# Substitutions in an antibody Fv directed at a DUF4325 protein

The target was a DUF4325 domain-containing protein from Alphaproteobacteria, and the sequence used may represent a single domain. The site was a mostly helical surface bearing both nonpolar and charged side chains.

Target sequence: MVVRALDHVRQCYSSADGAVINHVLRDAFAQDSKVTLSFDGVVDIPSSFVNAALVPLLDEVSFDWLKSHLAVVDANRQIADMVRRCLGNASRTNAA

Starting Fv: VH: QVQLQESGPGLVKPSQTLSLTCSFSGFSLTPVFINVGWIRQPSGKGLEWLAYIRSSGDAKYNPSLKSRLTISKDTSKNQVSLKITSVTAADTAVYFCARYRYGAFDYWGQGTLVTVSS VL: DIQMTQSTSSLSASVGDRVTITCRASQRVDSFLAWYQQKPGKAVKLLIYYAFMLRSGVPSRFSGSGSGTDYTLTISSLQQEDFATYFCQQSHGTPLTFGQGTKLEIK

Here is the predicted structure of the unmutated complex.
Amino acid sequence: MVVRALDHVRQCYSSADGAVINHVLRDAFAQDSKVTLSFDGVVDIPSSFVNAALVPLLDEVSFDWLKSHLAVVDANRQIADMVRRCLGNASRTNAA
Amino acid sequence: QVQLQESGPGLVKPSQTLSLTCSFSGFSLTPVFINVGWIRQPSGKGLEWLAYIRSSGDAKYNPSLKSRLTISKDTSKNQVSLKITSVTAADTAVYFCARYRYGAFDYWGQGTLVTVSS
Amino acid sequence: DIQMTQSTSSLSASVGDRVTITCRASQRVDSFLAWYQQKPGKAVKLLIYYAFMLRSGVPSRFSGSGSGTDYTLTISSLQQEDFATYFCQQSHGTPLTFGQGTKLEIK
């Protein structure tokens, strides 16, 4: 399943924008085991967006799981680096 | 159409174990980010979260009750169960099961009343 | 534990009124907040999640706002069917916790 960020938000900037994308991704993962997030048309993203859109997924799944089930496409270097940094910094092992 | 329904014993004596079952339809616990949880409400009082279980089988419990709670699932039957040991009158409440997604409970059962009484 | 406080336990209003219900968290919950409607004899309904996201099928007269510790649910023009009890709930941390509820009554 492909999720284009700009199909759901006007811009990828605020934590509110990120929360919308987080909702769409969670809904997509309920339908498909693999999800593609496209940043087509997006120039850059701040950490506030990534911390709301992607980082909360790590409350439910491991970073290794997310790396194998979420693909990020149409991301320039700034976007890819921000995603990698925010997820890397936030990755944790949660004991049940 | 997502539906959840609670079933329970209605009346339980003090010190016994309360067993509840949530049967649901319109979704399964196979996909990630889909969880089922239990919330209770004593008469005329607020809502208290008890537990939820993830599709992985990993469980989260309210620490105030953790020693008395066990949540489990039967994925093939679309069922989630909750046990509360050593019940007292303080455990008298309406018990709800609900699907947990988005940091919220998006579908709730209608609730089942459990009374703890001698 | 994060305590959720709804300072108003009961609120009287008329059909057509604008109603605001408040919820305060003892710690920052950073928009990880939901609003629910409860009516006697009916299943609890999710209205709003992530503080401001309107659940599909919920009327647009409902809206959520706030940040940090202070959040509001607004009903822009109260309808007859909106008389119910409203709860907030945080998901920033476990245990998940609810406000004590605000009962909205017909004036």
């Amino acid at each position: 399943m492909v999720v284009r960020a700009l199909d759901h938000v006007r811009q990828c900037y605020s934590s509110a924008d990120g929360a919308v994308i987080n909702h769409v991704l969670r809904d997509a993962f309920a339908q498909d085991s693999k999800v593609t997030l496209s940043f087509d048309g997006v120039v850059d993203i701040p950490s506030s967006f990534v911390n709301a859109a992607l980082v909360p997924l790590l409350d439910e799944v491991s970073f290794d799981w997310l790396k194998s089930h979420l693909a990020v496409v149409d991301a320039n270097r700034q976007i890819a680096d921000m995603v990698r940094r925010c997820l890397g910094n936030a990755s944790r092992t949660n004991a049940a | 159409q997502v539906q959840l329904q609670e079933s329970g014993p209605g009346l339980v004596k003090p010190s016994q174990t309360l067993s509840l079952t949530c049967s649901f339809s319109g979704f399964s616990l196979t996909p990630v980010f889909i969880n089922v949880g239990w919330i209770r409400q004593p008469s005329g009082k607020g809502l208290e979260w008890l537990a939820y279980i993830r599709s992985s089988g990993d469980a989260k419990y309210n620490p105030s009750l953790k020693s008395r709670l066990t949540i489990s699932k039967d994925t093939s039957k679309n069922q989630v169960s909750l046990k509360i040991t050593s019940v007292t009158a303080a455990d008298t409440a309406v018990y709800f099961c609900a699907r947990y997604r988005y940091g919220a409970f998006d579908y709730w059962g209608q609730g089942t009343l459990v009374t703890v009484s001698s | 534990d994060i305590q959720m406080t709804q300072s108003t336990s009961s609120l009287s209003a008329s059909v057509g009124d604008r109603v605001t219900i408040t919820c305060r968290a003892s710690q920052r919950v950073d928009s990880f907040l939901a609003w629910y409607q409860q009516k006697p004899g009916k299943a609890v309904k999710l209205l709003i999640y992530y503080a401001f996201m309107l659940r599909s099928g919920v009327p647009s007269r409902f809206s959520g706002s706030g940040s940090g510790t202070d959040y509001t649910l607004t009903i822009s023009s109260l309808q007859q069917e909106d008389f119910a009890t409203y709860f907030c709930q945080q998901s920033h941390g476990t245990p998940l916790t609810f406000g004590q509820g605000t009962k909205l009554e017909i004036k």

All structures and effects on binding were computed, and none was tested experimentally. Antibody residues are marked HC (heavy chain) or LC (light chain), and unmarked residues belong to the target. Numbering is sequential along each chain.

## 1. HC Tyr102His

HC Tyr102His lowered predicted affinity relative to the starting design. In CDR-H3, the tyrosine had rested against target His23 and Arg26 and hydrogen-bonded to Asp27. The mutant could not be placed reliably on the target, so whether the smaller ring kept these contacts was unclear.

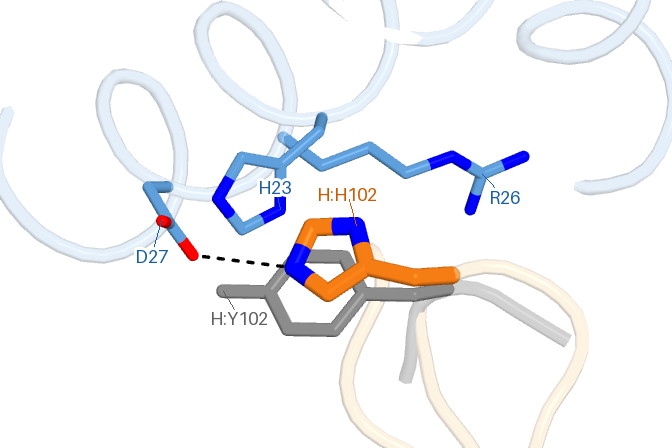
HC Tyr102His, with the old side chain in gray, the new one in orange, and target His23, Arg26 and Asp27 in blue. Each close-up shows one of several predicted models, with close polar atoms joined by dashes; some don't hold up in repeat predictions, and the text doesn't count them.

## 2. HC Arg54Leu

HC Arg54Leu was strongly favored by the calculation and became the running best. The CDR-H2 arginine had lain against target Glu60 and donated a hydrogen bond to the backbone of Asp59. Leucine kept only the Glu60 contact. It may have offered similar packing without the cost of desolvating and ordering a long, charged side chain.

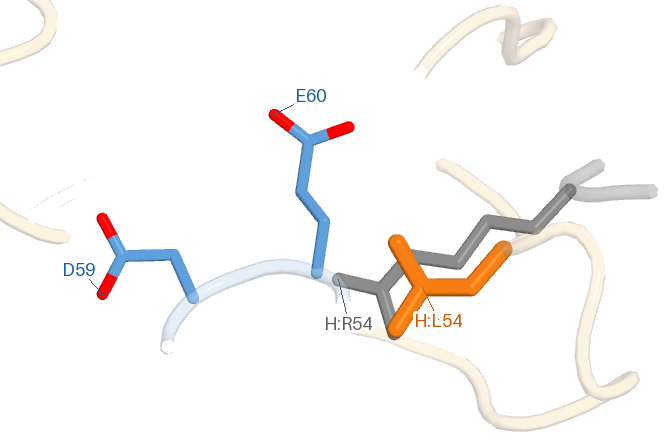
HC Arg54Leu beside target Asp59 and Glu60.

## 3. LC Tyr50His

With LC Tyr50His, predicted binding was much weaker than for the running best. This CDR-L2 tyrosine had covered target Ala19 and His23 while hydrogen-bonding to Asn22 and Arg26. No dependable arrangement emerged for the mutant, but histidine was plausibly too short to span the same residues.

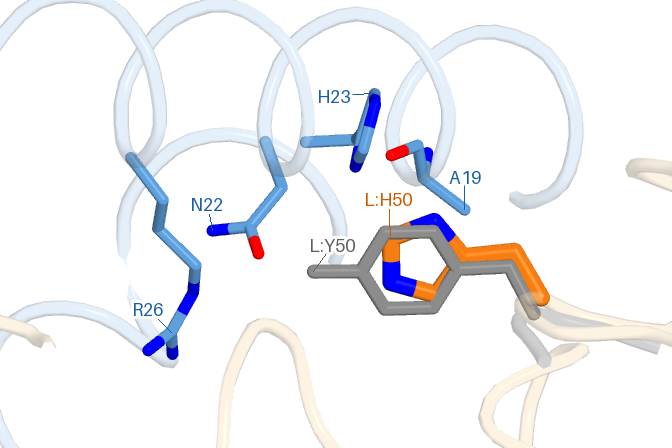
LC Tyr50His with target Ala19, Asn22, His23 and Arg26.

## 4. LC Ser31Arg

Predicted affinity fell with LC Ser31Arg. The CDR-L1 serine had only grazed target Ser15, Ala16 and Ala19, whereas arginine hydrogen-bonded to Ser15. Elsewhere, HC Pro31 gained contact with Ala30, but LC Phe32 lost Ala52, LC Phe52 lost Val20, and LC Tyr50 lost its bond to Arg26. Accommodating arginine may have cost the light chain more than the new bond returned.

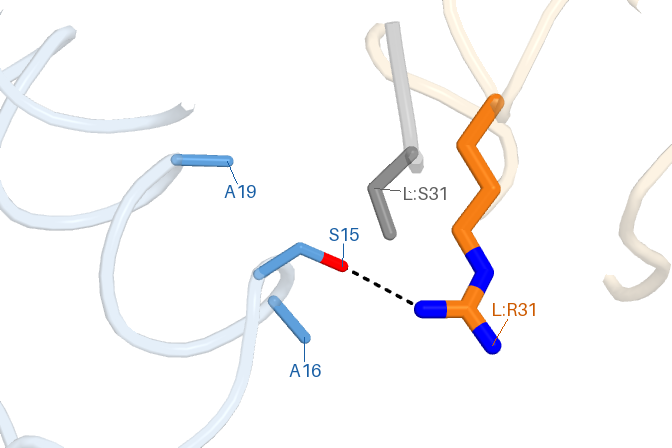
LC Ser31Arg near target Ser15, Ala16 and Ala19.

## 5. HC Phe33Trp

The calculation strongly disfavored HC Phe33Trp. The CDR-H1 phenylalanine had nestled among target Arg26, Phe29, Leu57, Glu60 and Val61. The mutant's position was uncertain, although a reasonable inference is that this partly hydrophobic pocket could not accept the larger indole.

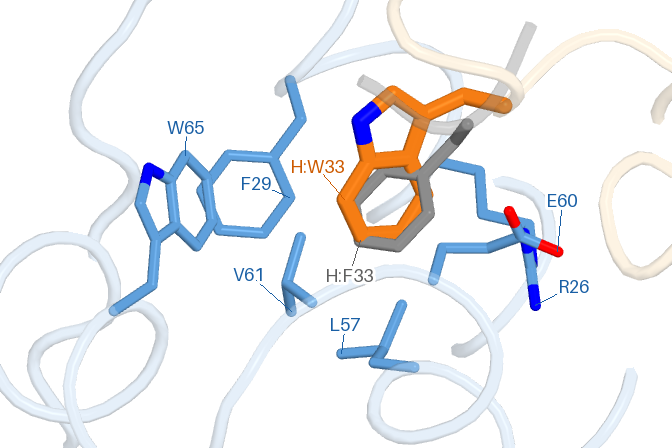
HC Phe33Trp among target Arg26, Phe29, Leu57, Glu60, Val61 and Trp65.

## 6. HC Phe33Tyr

HC Phe33Tyr weakened predicted binding. Tyrosine retained the ring's contacts and added a hydrogen bond to the backbone of target Leu57. HC Pro31 and HC Ile34 gained contact with Ala30, while LC Tyr50 lost its bond to Arg26 and LC Met53 parted from Val20. The new bond perhaps failed to repay the burial of a hydroxyl and these accompanying shifts.

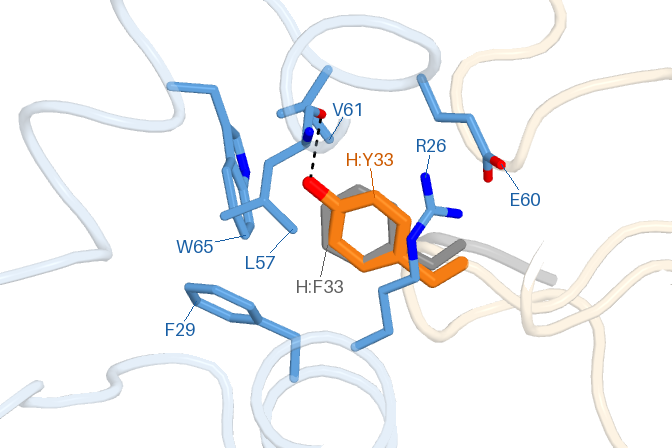
HC Phe33Tyr among target Arg26, Phe29, Leu57, Glu60, Val61 and Trp65.

## 7. HC Asn35Tyr/LC Phe32Ile

Predicted affinity dropped sharply for HC Asn35Tyr/LC Phe32Ile. The CDR-H1 asparagine had hydrogen-bonded to target Glu60, and the CDR-L1 phenylalanine had leaned on Ala52 and Pro56. The mutant yielded no trustworthy complex. Crowding near Glu60, loss of the flat light-chain ring, or both could have been responsible.

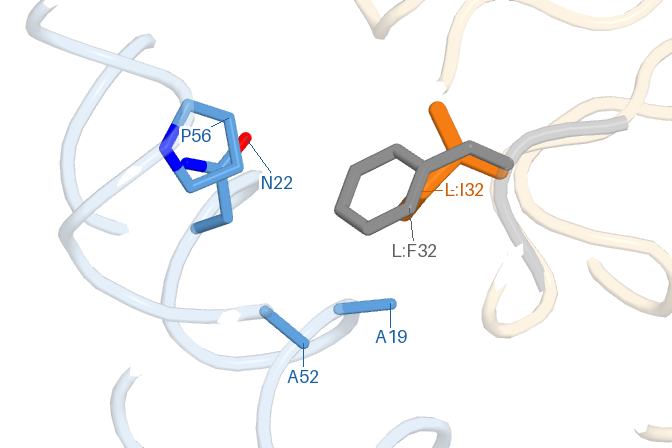
LC Phe32Ile, overlaid on the earlier design's pose, with target Ala19, Asn22, Ala52 and Pro56.

## 8. HC Lys60His

HC Lys60His was disfavored by the calculation. The CDR-H2 lysine had brushed target Asp59, whereas histidine made no persistent contact, although LC Tyr49 gained a hydrogen bond to His23. Because histidine is mostly neutral, the substitution may have removed a loose attraction to the acidic Asp59.

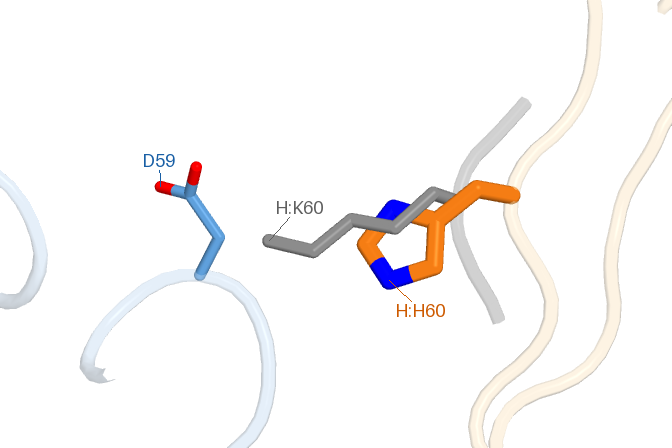
HC Lys60His and target Asp59.

## 9. HC Tyr102His

Introduced into the running best that carried HC Leu54, HC Tyr102His raised predicted affinity and was retained. Histidine preserved the packing against target His23 and Arg26 and the hydrogen bond to Asp27, but no longer packed against Asp27. LC Phe32 gained contact with Asn22, and LC Tyr50 lost its bond to Arg26, which was thus apparently dispensable.

The same substitution had been disfavored in mutant 1, where HC Arg54 was present. Its effect therefore seemed to depend on the background, though the contacts did not explain the reversal.

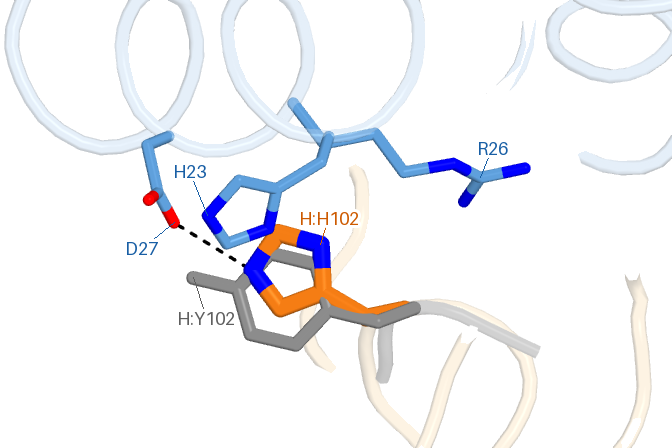
HC Tyr102His with target His23, Arg26 and Asp27.

## 10. HC Leu54Ala/LC Tyr49Glu

HC Leu54Ala/LC Tyr49Glu made predicted binding far weaker. Alanine gave up the leucine's contact with target Glu60. In the light-chain framework, glutamate lay against His23 as tyrosine had, and also hydrogen-bonded to it. Lost nonpolar surface or a partly buried charge may have outweighed that bond, but the two effects were not separated.

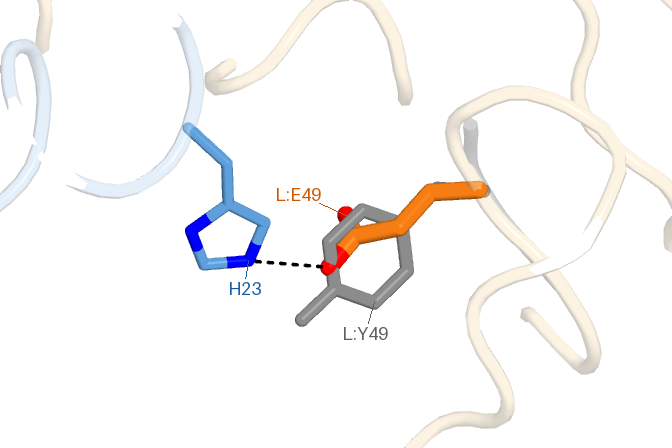
LC Tyr49Glu beside target His23.

## 11. HC His102Leu/LC Phe52Trp

A large fall in predicted affinity followed HC His102Leu/LC Phe52Trp. The histidine had engaged target His23, Arg26 and Asp27, and the CDR-L2 phenylalanine had touched Val20. The mutant's binding mode was unresolved. A leucine side chain cannot hydrogen-bond to Asp27, and tryptophan may have been too bulky, so either could have contributed.

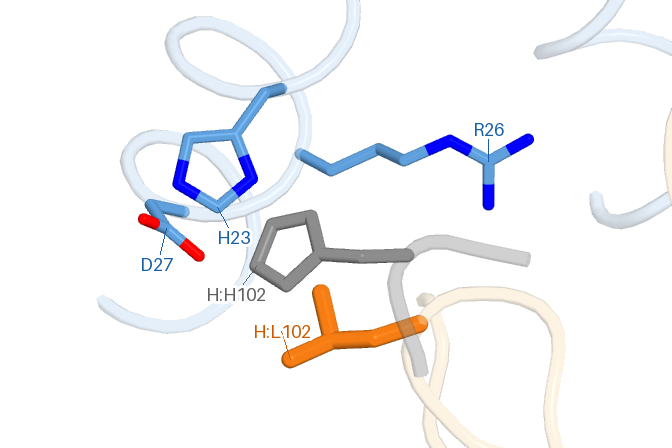
HC His102Leu with target His23, Arg26 and Asp27.

## 12. HC Pro31Leu/LC Tyr50Val

HC Pro31Leu/LC Tyr50Val was heavily disfavored by the calculation. In CDR-H1, leucine only skimmed target Ala30, against which proline had packed. Valine still reached Ala19 and His23 but lacked the tyrosine's hydrogen bond to Asn22. LC Met53 lost Val20 and His23, while HC His102 gained packing against Asp27 and LC Ser31 against Ala16. A disturbed CDR-L2 would agree with mutant 3, although the heavy-chain substitution could also have mattered.

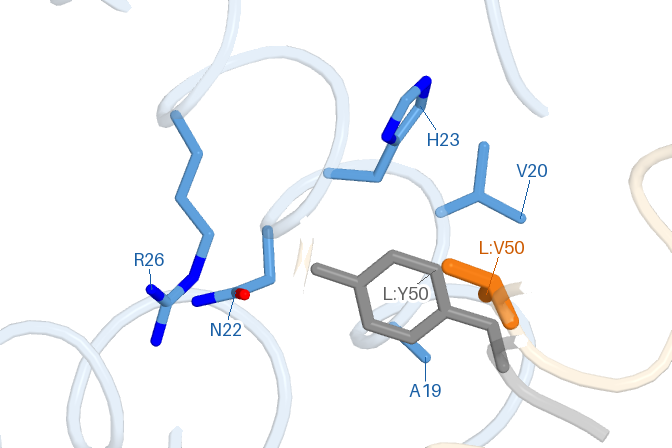
LC Tyr50Val with target Ala19, Val20, Asn22, His23 and Arg26.

## 13. HC Gly103Leu

Predicted binding was stronger with HC Gly103Leu, which joined the running best. The CDR-H3 glycine had made no lasting contact, whereas leucine settled against target Arg26. Packing against Asn22 also passed from LC Phe32 to LC Tyr50. Leucine probably filled unused space beside the arginine, whose long side chain offers nonpolar surface despite its charge.

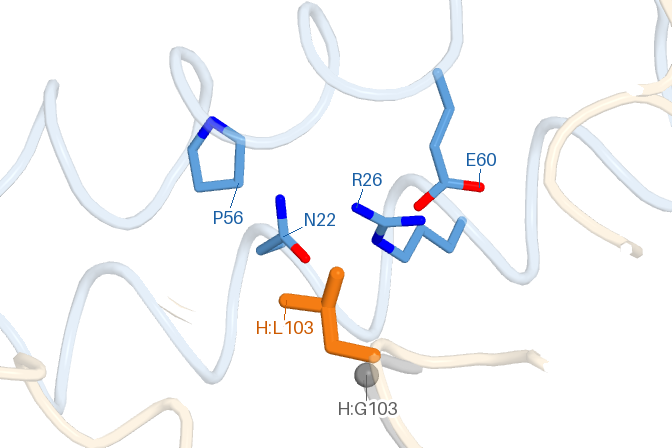
HC Gly103Leu with target Asn22, Arg26, Pro56 and Glu60.

## 14. HC Pro31Thr/LC His92Arg

Predicted affinity rose with HC Pro31Thr/LC His92Arg, and both substitutions were carried forward. Neither original residue had consistently touched the target in the preceding running best. Threonine now sat against target Ala30, and the CDR-L3 arginine made glancing contact with Asn51. Either contact might have helped, but neither substitution was examined alone.

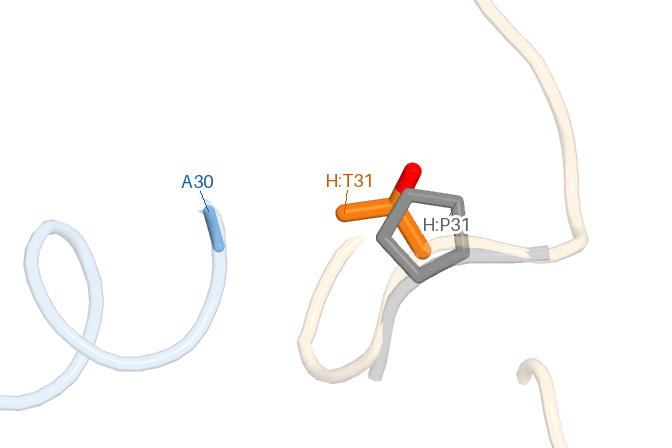
HC Pro31Thr beside target Ala30.

## 15. LC Tyr50Phe

LC Tyr50Phe reduced predicted affinity and was not kept. Phenylalanine remained against target Ala19 and His23 but lost both the packing and the hydrogen bond with Asn22. Since the side chains differ only by a hydroxyl, that group appeared to contribute in its own right.

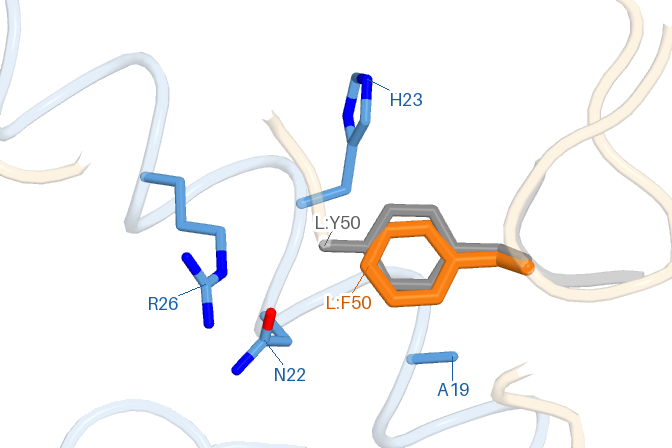
LC Tyr50Phe with target Ala19, Asn22, His23 and Arg26.

## Resulting design

Mutant 14 was the best overall, with much stronger predicted binding than the starting Fv and a confidently modelled interface. It carried HC Pro31Thr/Arg54Leu/Tyr102His/Gly103Leu and LC His92Arg.

Final Fv: VH: QVQLQESGPGLVKPSQTLSLTCSFSGFSLTTVFINVGWIRQPSGKGLEWLAYILSSGDAKYNPSLKSRLTISKDTSKNQVSLKITSVTAADTAVYFCARYRHLAFDYWGQGTLVTVSS VL: DIQMTQSTSSLSASVGDRVTITCRASQRVDSFLAWYQQKPGKAVKLLIYYAFMLRSGVPSRFSGSGSGTDYTLTISSLQQEDFATYFCQQSRGTPLTFGQGTKLEIK

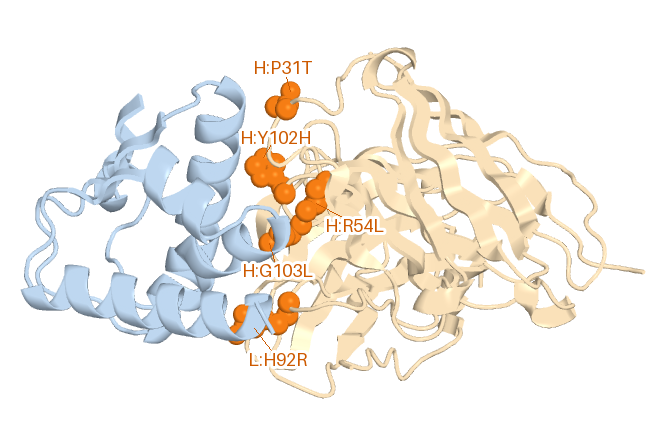
The whole final complex, with the target in pale blue, the Fv in pale orange, and side chains that differ from the start as orange spheres.

## What the predictions favored

The clearest preferences were for two aromatic residues. At HC 33, in the pocket around target Phe29, Leu57 and Val61, the predictions favored phenylalanine over tyrosine and especially tryptophan. At LC 50 they favored tyrosine, whose ring covered Ala19 and His23 while its hydroxyl reached Asn22.

Leucine was favored at HC 54 and HC 103, against target Glu60 and Arg26, suggesting that charged residues here can serve as packing surfaces. With HC Leu54 present, histidine was preferred at HC 102, where it hydrogen-bonded to Asp27. The final model also paired HC Arg101 with Asp27 in a salt bridge, and HC Asn35 with Glu60 and LC Tyr49 with His23 through hydrogen bonds. HC Thr31, HC Val32, LC Phe32, LC Phe52 and LC Met53 supplied surrounding packing, though none of these supporting positions was varied alone.

The predictions argued against enlarging HC Phe33, trimming LC Tyr50, placing arginine at LC 31, or exchanging HC Lys60 for histidine. An extra hydrogen bond was not sufficient, as mutants 4, 6 and 10 each gained one while predicted affinity fell. Overall, the calculation favored well-fitted nonpolar contact that preserved the polar links to target Asn22, Asp27 and Glu60.